The target is galectin-3-binding protein B from the sea cucumber Holothuria leucospilota, and the binder is a nanobody. The site combines strand residues with neighboring loops and a small part of a helix.

Target sequence: MTVEDVRLTDGFSNSSASGRVEVLFNREWGTVCNQGWDLVDANVVCRQLGYPAAIVTYRNSLFGEGSGLIWLTNVNCNGNELSLSECQHTKFAQPSCSHQQDVGVLCGGKNLLALPSIRASFLKVF

Starting nanobody: QVQLQESGGGLVQAGGSLRLSCAASGSSIIGKVAGWYRQAPGKQREFVAISYYEDNYYAGSVKGRFTISRDNAKNTVYLQMNSLEPEDTAVYYCNVKEGDDEYWGQGTQVTVSA

Predicted starting complex, target first:
């Protein structure tokens, strides 16, 4: 069983690139505990989401406490992973963590996958 | 190493305004995340506003009433607080982050009376 996806939830109202880090594992969204968490780990999350890097990370539930399970703790990325699932981590962070330890990030730069493309001009027929 | 000194706090009646200042020394705040947090008695410290280059972000409870700004020449971050409410009563802290490094000021008290 692996981490299947990552998302940012309850971020700043004017930024889709911020929020509490949540991971999809066992078909359920859950949170990540702050034990071992640092900016290197946050960079991997932001890059997985299509941003160049993290600007900052938050370790004390700044974006609110999640309501589901706490899936991961002791996340220890080396910095070149393509996804959070490739980093060392411990699954099932209960009971050693609480949602007061839910991590969050603010990602920097533009999401390169979301940039307008010249092909968005749909009149290329004919 | 960044050192932070807040000023501008005080007592104000509801509906009033205050401007907080955070003078940074030791290094430039350019390229760093600078912001304001607050802690009311018996509560956890909470986010108010942050600024990164031209981008500013606000807590929902202060959006439209508070404005963060910076003056890079003075190496200073400001928080303009308008339409103050008793619930805004707290110690306001300046914060600067660069990577894993984080610096806090000592805080300035803001008290909003009914």
């Amino acid at each position: 069983m692996t981490v299947e996806d990552v998302r940012l939830t309850d971020g700043f109202s004017n930024s889709s690139a911020s929020g509490r880090v949540e991971v999809l594992f066992n078909r359920e969204w859950g949170t990540v505990c702050n034990q071992g968490w640092d900016l290197v780990d946050a960079n991997v999350v932001c890059r997985q989401l299509g941003y160049p890097a993290a600007i900052v990370t938050y370790r004390n539930s700044l974006f609110g406490e999640g309501s589901g399970l706490i899936w991961l703790t002791n996340v220890n990325c080396n910095g070149n992973e393509l996804s959070l699932s490739e980093c060392q981590h411990t699954k099932f962070a209960q009971p050693s963590c609480s949602h007061q330890q839910d991590v969050g990030v603010l990602c920097g730069g533009k999401n390169l996958l979301a940039l307008p493309s010249i092909r968005a001009s749909f009149l290329k027929v004919f | 190493q960044v050192q932070l000194q807040e000023s501008g706090g005080g007592l104000v009646q509801a509906g009033g305004s205050l401007r907080l200042s955070c003078a940074a020394s030791g290094s430039s705040i350019i390229g760093k995340v600078a912001g304001w947090y607050r802690q009311a008695p018996g509560k956890q410290r909470e986010f108010v506003a942050i600024s990164y280059y031209e981008d500013n972000y606000y807590a929902g409870s202060v959006k439209g009433r508070f404005t963060i700004s910076r003056d890079n020449a003075k190496n200073t971050v400001y928080l303009q607080m308008n339409s103050l409410e008793p619930e805004d009563t707290a110690v306001y802290y300046c914060n600067v982050k660069e990577g894993d490094d984080e610096y806090w000021g000592q805080g300035t008290q803001v008290t909003v009376s009914a």

Numbering runs sequentially along each chain, without an antibody scheme. On the target, Ile55 through Tyr58 and Leu106 lie in strands, Leu39 is helical, and loops supply Phe12, Ser13, Ser15, Asp38, Arg59, Leu62 and Glu65. Every structure here is predicted, and every binding outcome is inferred from those predictions rather than measured. Each variant is compared with the parent sequence, meaning the best design up to that point.

## Glycine at position 100

What happens when D100G removes a side chain from the binder's CDR3? The calculation strongly disfavors it. Asp100 hydrogen-bonds to the backbone of target Leu39, whereas the glycine variant cannot be placed reliably on the target. Losing that bond, loosening the loop, or both could be responsible.

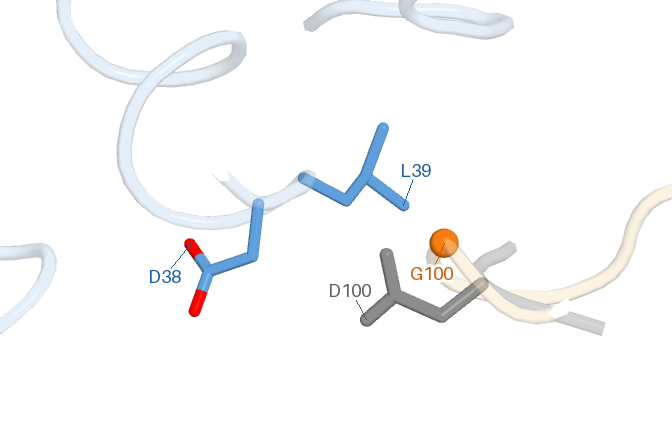
D100G beside target Asp38 and Leu39, with the old side chain in gray, the new residue in orange and the target in blue. The close-ups each come from a single predicted structure, whose polar contacts are dashed; the description keeps to bonds found in a majority of the models.

## Positions 99 and 100

How does D100Q fare together with its CDR3 neighbor G99H? This variant is also strongly disfavored. In the parent sequence, Gly99 grazes target Leu39 while Asp100 bonds to its backbone. The variant has no dependable pose, so added bulk at 99 cannot be separated from lost charge at 100.

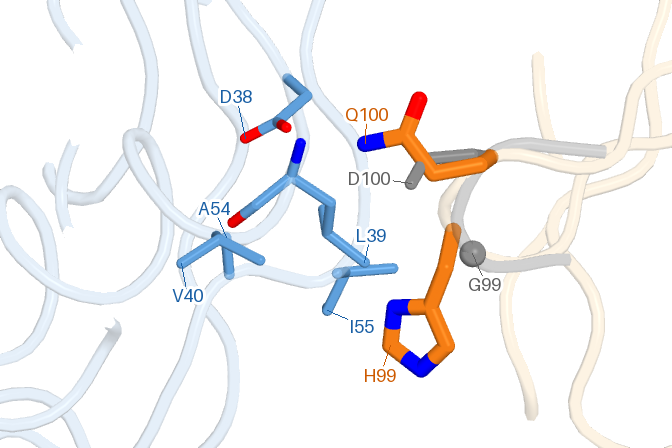
G99H and D100Q laid onto the parent's pose, near target Asp38, Leu39 and Ile55.

## Proline in CDR2

What does Y57P do in CDR2? It is heavily disfavored by the calculation. Binder Tyr57 rests against target Phe12, Asn14, Ser15 and Leu106, and with proline no convincing complex emerges. Proline removes the aromatic ring and constrains the backbone, and either change could matter.

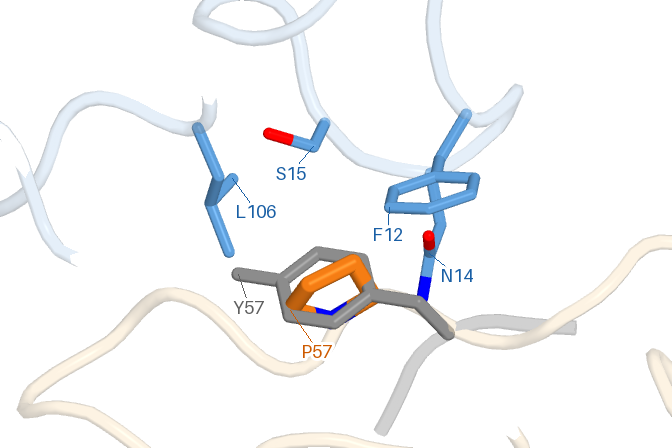
Y57P with target Phe12, Asn14, Ser15 and Leu106.

## Asparagine at position 57

And Y57N, at the same position? Again the calculation strongly disfavors the variant. Tyrosine's packing around target Phe12 gives way to an uncertain pose. Since asparagine lacks proline's backbone restriction, the missing ring is the likelier common cause.

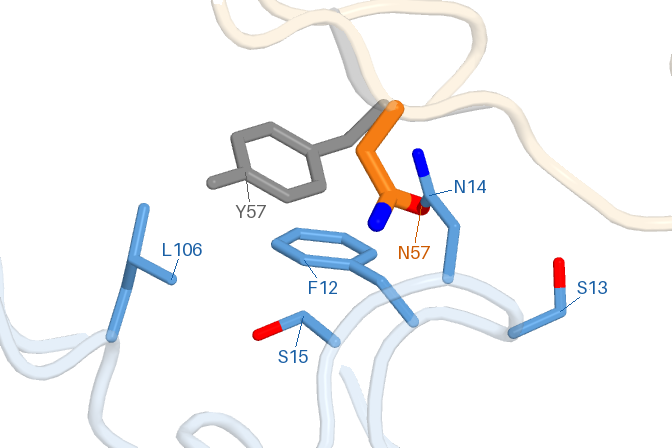
Y57N overlaid on the parent's pose, beside target Phe12 through Ser15 and Leu106.

## Alanine at position 97

What follows when K97A shortens a CDR3 side chain? The variant is strongly favored and becomes the parent sequence. Lys97 touched target Val56 and hydrogen-bonded to the Thr57 backbone, while Ala97 sits against target Val56 and Tyr58.

The nanobody shifts, so that its Gly99 forms backbone-to-backbone hydrogen bonds with target Ile55 and Thr57, and its own Tyr58 gains a backbone hydrogen bond to target Ser13. Binder Phe47 leaves target Leu62, and binder Asn56 and Tyr57 leave target Asn14. Removing the long, charged lysine probably lets CDR3 settle along the target strand, which seems to outweigh those losses.

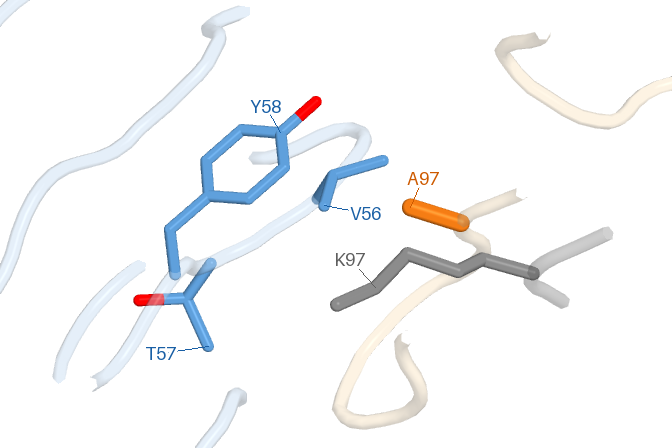
K97A against target Val56, Thr57 and Tyr58.

## Lysine at position 57

How does the new parent sequence respond to Y57K in CDR2? The substitution is disfavored. Tyr57 packs against target Phe12, and lysine, in a shifted pose, reaches both Phe12 and Ser15. A flexible, charged chain is probably a poorer partner for phenylalanine than another ring, even when it touches more residues.

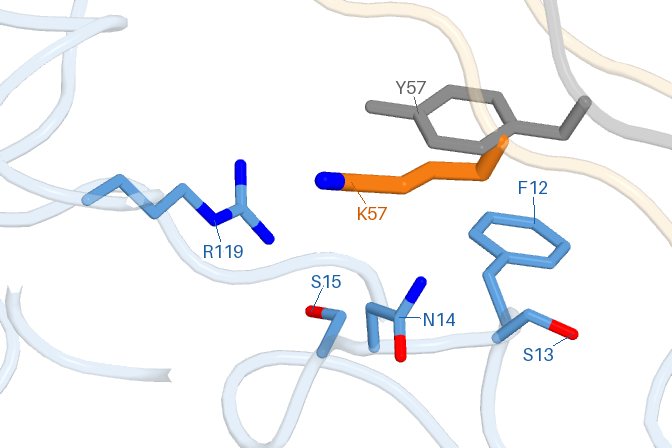
Y57K near target Phe12, Ser13, Asn14 and Ser15.

## Phenylalanine at position 97

What about an aromatic ring in CDR3, through A97F? The calculation disfavors it. Phenylalanine meets target Val56 and Tyr58 just as alanine does, but the pose moves. Binder Gly99 loses its bonds to the target strand, and binder Tyr58 its bond to target Ser13. New contacts from binder Phe47 to target Leu62 and binder Tyr57 to target Ser15 do not compensate, suggesting that bulk at 97 holds CDR3 off the strand.

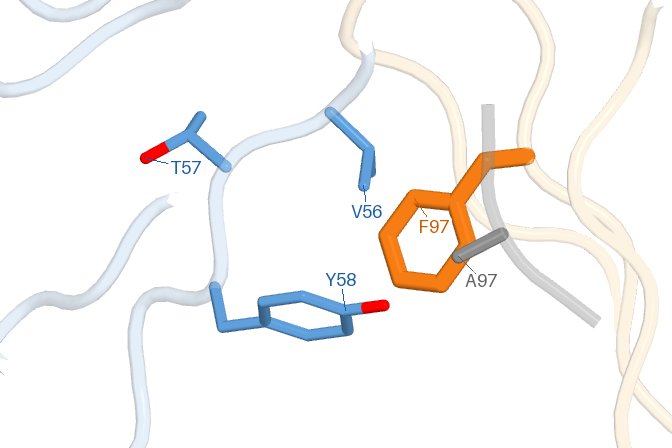
A97F beside target Val56, Thr57 and Tyr58.

## Positions 97 and 102

What comes of combining A97L and E102R in CDR3? The pair is strongly disfavored. Ala97 contacts target Val56 and Tyr58, and Glu102 leans on that same tyrosine, but the variant finds no reliable placement. This fits a preference for a small residue at 97, although the charge reversal at 102 may also contribute.

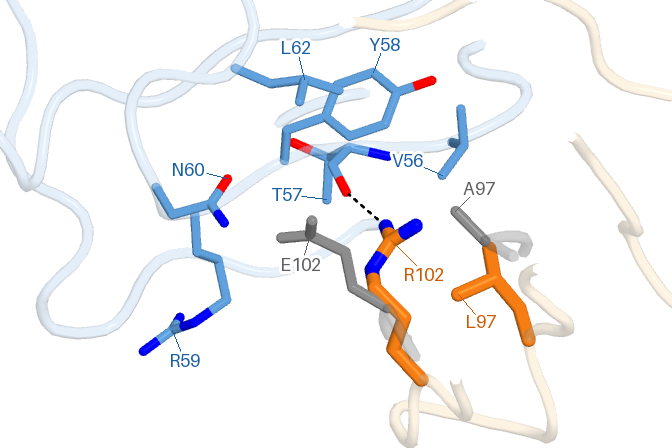
A97L and E102R with target Val56, Tyr58, Arg59 and Leu62.

## Neighboring tyrosines in CDR2

How do Y52D and Y53W fare together? They are disfavored by the calculation. Tyr52 lies against target Ile55, whereas Asp52 makes no lasting contact. As the pose shifts, binder position 53 trades target Phe126 for Ile55. Aspartate is a poor match for a hydrophobic surface, and the neighboring tryptophan may be unable to make up for it.

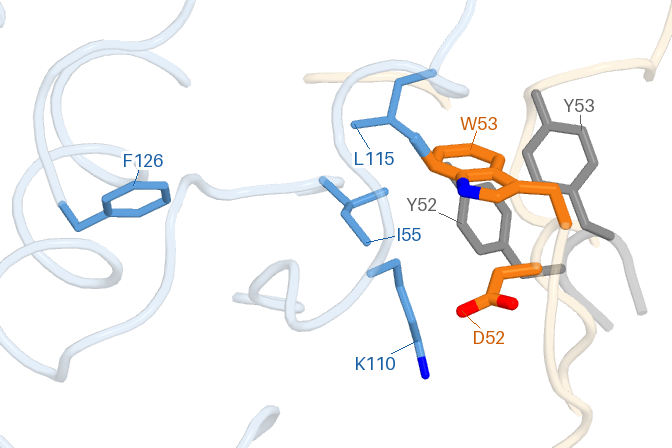
Y52D and Y53W near target Ile55, Leu115 and Phe126.

## Leucine at 50, glutamine at 99

What is the effect of I50L in CDR2 with G99Q in CDR3? The calculation strongly disfavors this variant. Leu50 keeps isoleucine's contact with target Phe12. Gln99 touches target Leu39 and retains the backbone bond to Ile55, but loses the one to Thr57.

The altered pose also separates binder Tyr58 from target Ser13, binder Ala97 from target Tyr58, and binder Asp100 from target Asp38. Crowding at 99 is a plausible cause, though neither substitution is tested alone.

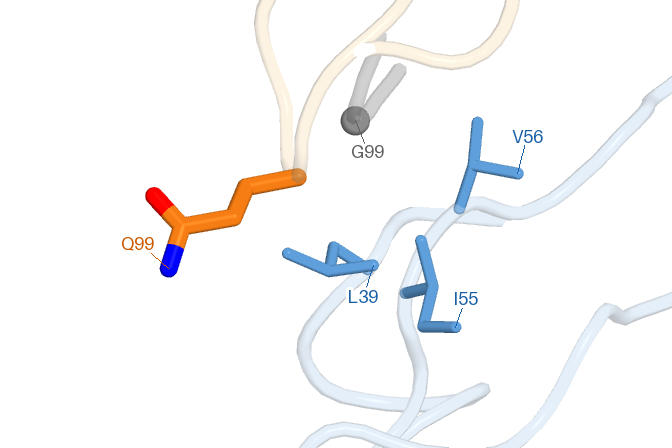
G99Q beside target Leu39, Ile55 and Val56.

## Positions 50 and 55

Where do the CDR2 substitutions I50T and D55E lead? This variant is favored, and both are carried forward. Thr50 still meets target Phe12, while Glu55 reaches target Leu115 where aspartate had no steady partner. The bond from binder Tyr58 to target Ser13 is lost. The gain could come from a smaller residue at 50, a longer reach at 55, or both.

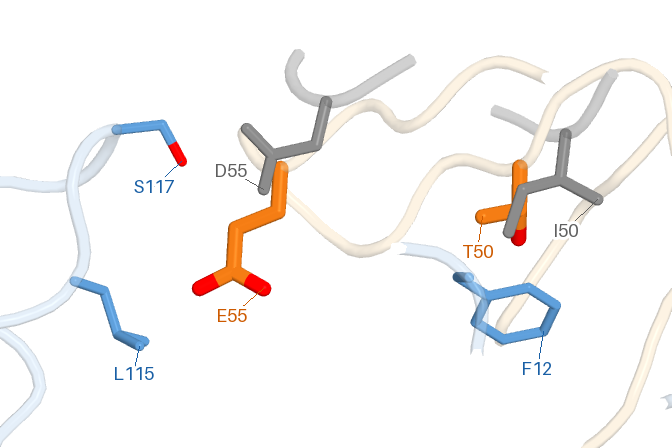
I50T and D55E with target Phe12, Leu115 and Ser117.

## Tryptophan at 52, lysine at 53

What if CDR2 takes Y52W and Y53K? The calculation is essentially indifferent, so the parent sequence stays. Trp52 preserves the contact with target Ile55 and adds Leu106, while Lys53 gives up tyrosine's contact with target Lys124. These effects may cancel, or both may be minor.

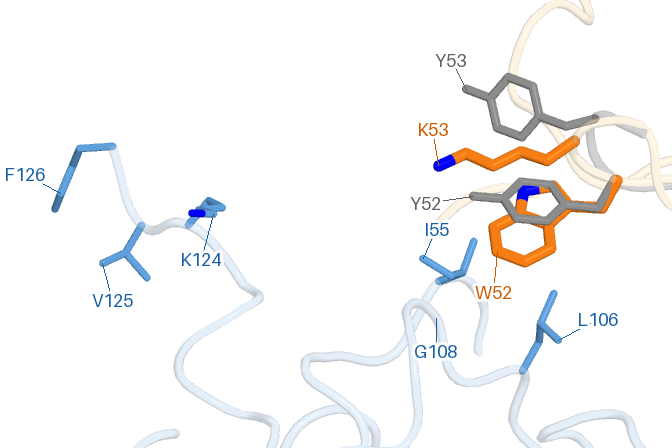
Y52W and Y53K near target Ile55, Leu106 and Lys124.

## Glutamine at position 54

Does removing a CDR2 charge with E54Q matter? The variant is neither favored nor disfavored, and it is not kept. Glu54 touches target Ser117, whereas glutamine has no persistent partner, so neither the charge nor that contact appears important.

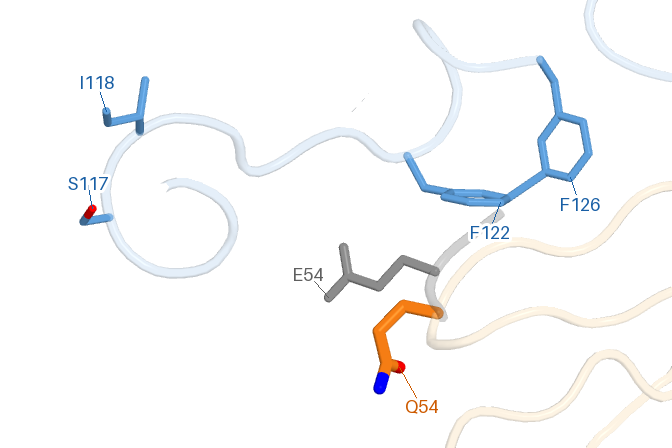
E54Q with target Ser117, Ile118, Phe122 and Phe126.

## Positions 33 and 50

How does V33I in CDR1 combine with T50P in CDR2? The calculation disfavors the combination. Ile33 keeps valine's contact with target Val56 and adds Phe12, which binder position 50 also continues to touch. In the shifted pose, binder Gln44 meets target Glu65 and binder Tyr58 regains its bond to target Ser13. These contacts do not explain the result, though proline might strain the backbone.

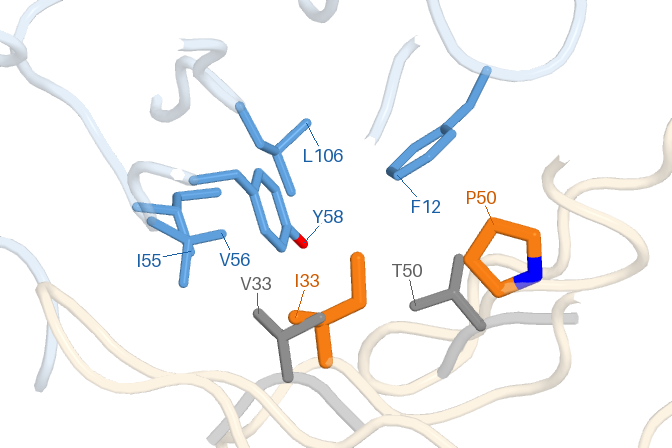
V33I and T50P near target Phe12, Val56 and Leu106.

## Positions 56 and 57

What do N56I and Y57W bring to CDR2? The pair is favored by the calculation and joins the parent sequence. Binder position 56 has no stable target contact before or after. Trp57 keeps tyrosine's contacts with target Phe12 and Ser13 and extends to Leu106, while binder Tyr58 recovers its backbone bond to Ser13. The larger ring plausibly covers this patch better, but an indirect contribution from Ile56 cannot be excluded.

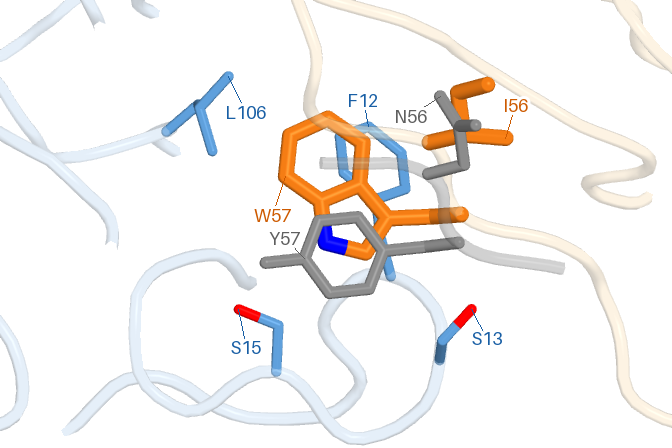
N56I and Y57W with target Phe12, Ser13, Ser15 and Leu106.

## Lysine at 50, isoleucine at 99

What results from T50K in CDR2 plus G99I in CDR3? The variant is strongly disfavored. Thr50 packs against target Phe12 and Gly99 bonds to target Ile55 and Thr57, but after the substitutions no trustworthy pose remains. A charge beside the phenylalanine and a branched side chain beside the strand are both possible causes.

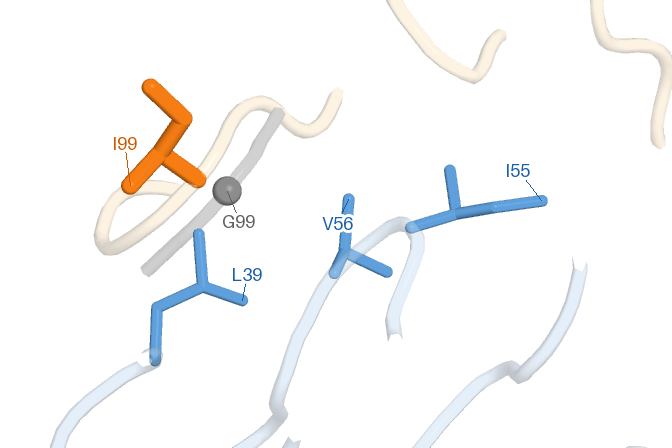
G99I beside target Leu39, Ile55 and Val56.

## Positions 55 and 99

How about E55I in CDR2 with G99S in CDR3? The calculation shows no clear preference, and the parent sequence stands. Binder Glu55 has no steady contact in this parent, and its replacement touches target Leu115. Ser99 keeps the backbone bond to target Thr57 but loses the one to target Ile55, and binder Trp57 leaves target Ser13. A small side chain at 99 seems tolerable, at least in this pairing.

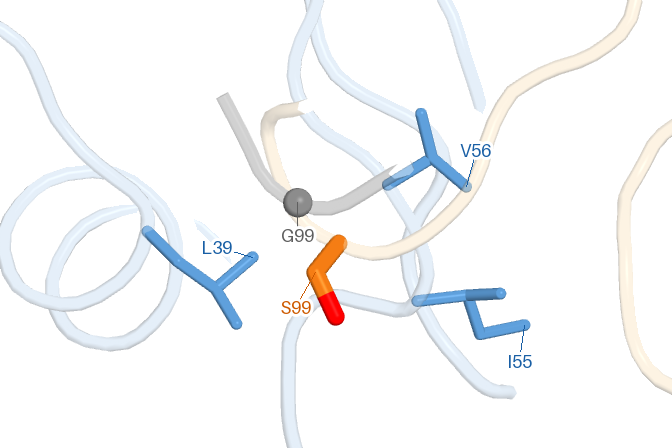
G99S near target Leu39, Ile55 and Val56.

## Threonine at 52, phenylalanine at 53

What happens with Y52T and Y53F in CDR2? This variant is disfavored. Tyr52 rests on target Ile55, whereas threonine only brushes Leu106. Phe53 meets target Leu115 where Tyr53 had no consistent contact. Together with the aspartate and tryptophan variants, this suggests that a ring is useful at 52, although position 53 changes in every case.

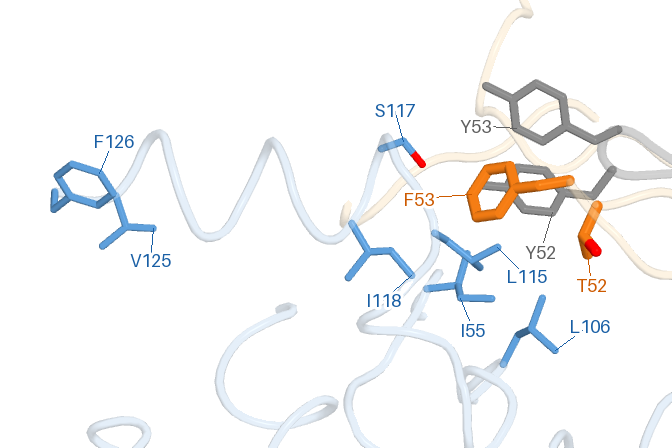
Y52T and Y53F with target Ile55, Leu106 and Leu115.

## The resulting design and its lessons

The best design carries I50T, D55E, N56I, Y57W and K97A. The calculation strongly favors it over the starting nanobody, and its interface is predicted with confidence.

Final nanobody: QVQLQESGGGLVQAGGSLRLSCAASGSSIIGKVAGWYRQAPGKQREFVATSYYEEIWYAGSVKGRFTISRDNAKNTVYLQMNSLEPEDTAVYYCNVAEGDDEYWGQGTQVTVSA

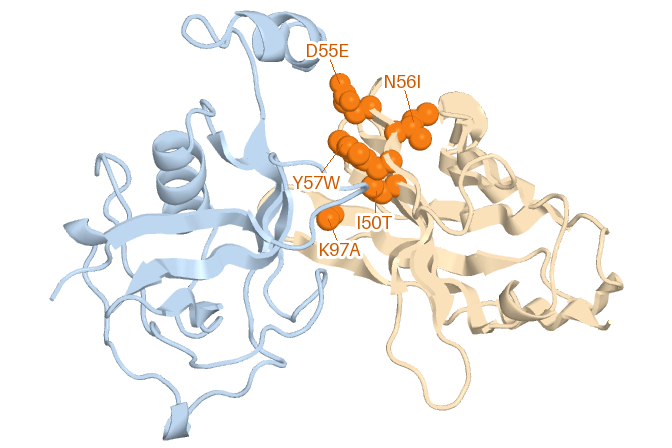
The whole final complex, with the target in pale blue, the binder in pale orange and side chains that differ from the start as orange spheres.

Along the target strand, the predictions favor a CDR3 that can come close. Binder Ala97, from the only substitution favored on its own, fits against target Val56 and Tyr58, while Gly99 pairs with the backbone of target Ile55 and Thr57. Binder Asp100 is worth keeping, as it bonds to the backbone of target Leu39 and, in the final model, forms a salt bridge with target Arg59.

On the adjoining hydrophobic surface, the predictions favor aromatic CDR2 residues: tryptophan at 57 over target Phe12, Ser13 and Leu106, and tyrosine or perhaps tryptophan at 52 against target Ile55. Binder Phe47 and Thr50 also contact target Phe12. Around these, binder Val33 meets target Val56, binder Glu102 meets target Tyr58, and framework Tyr37 and Trp104 meet target Leu62.

For predicted binding, the things to avoid are long or bulky side chains at 97, loss of the ring at 57, and removal of Asp100. Paired substitutions also caution against residues larger than serine at 99, small polar residues at 52, and proline or lysine at 50. Extra contacts alone are a poor guide, since the predictions favor small residues where the backbones meet and broad rings over the hydrophobic patch.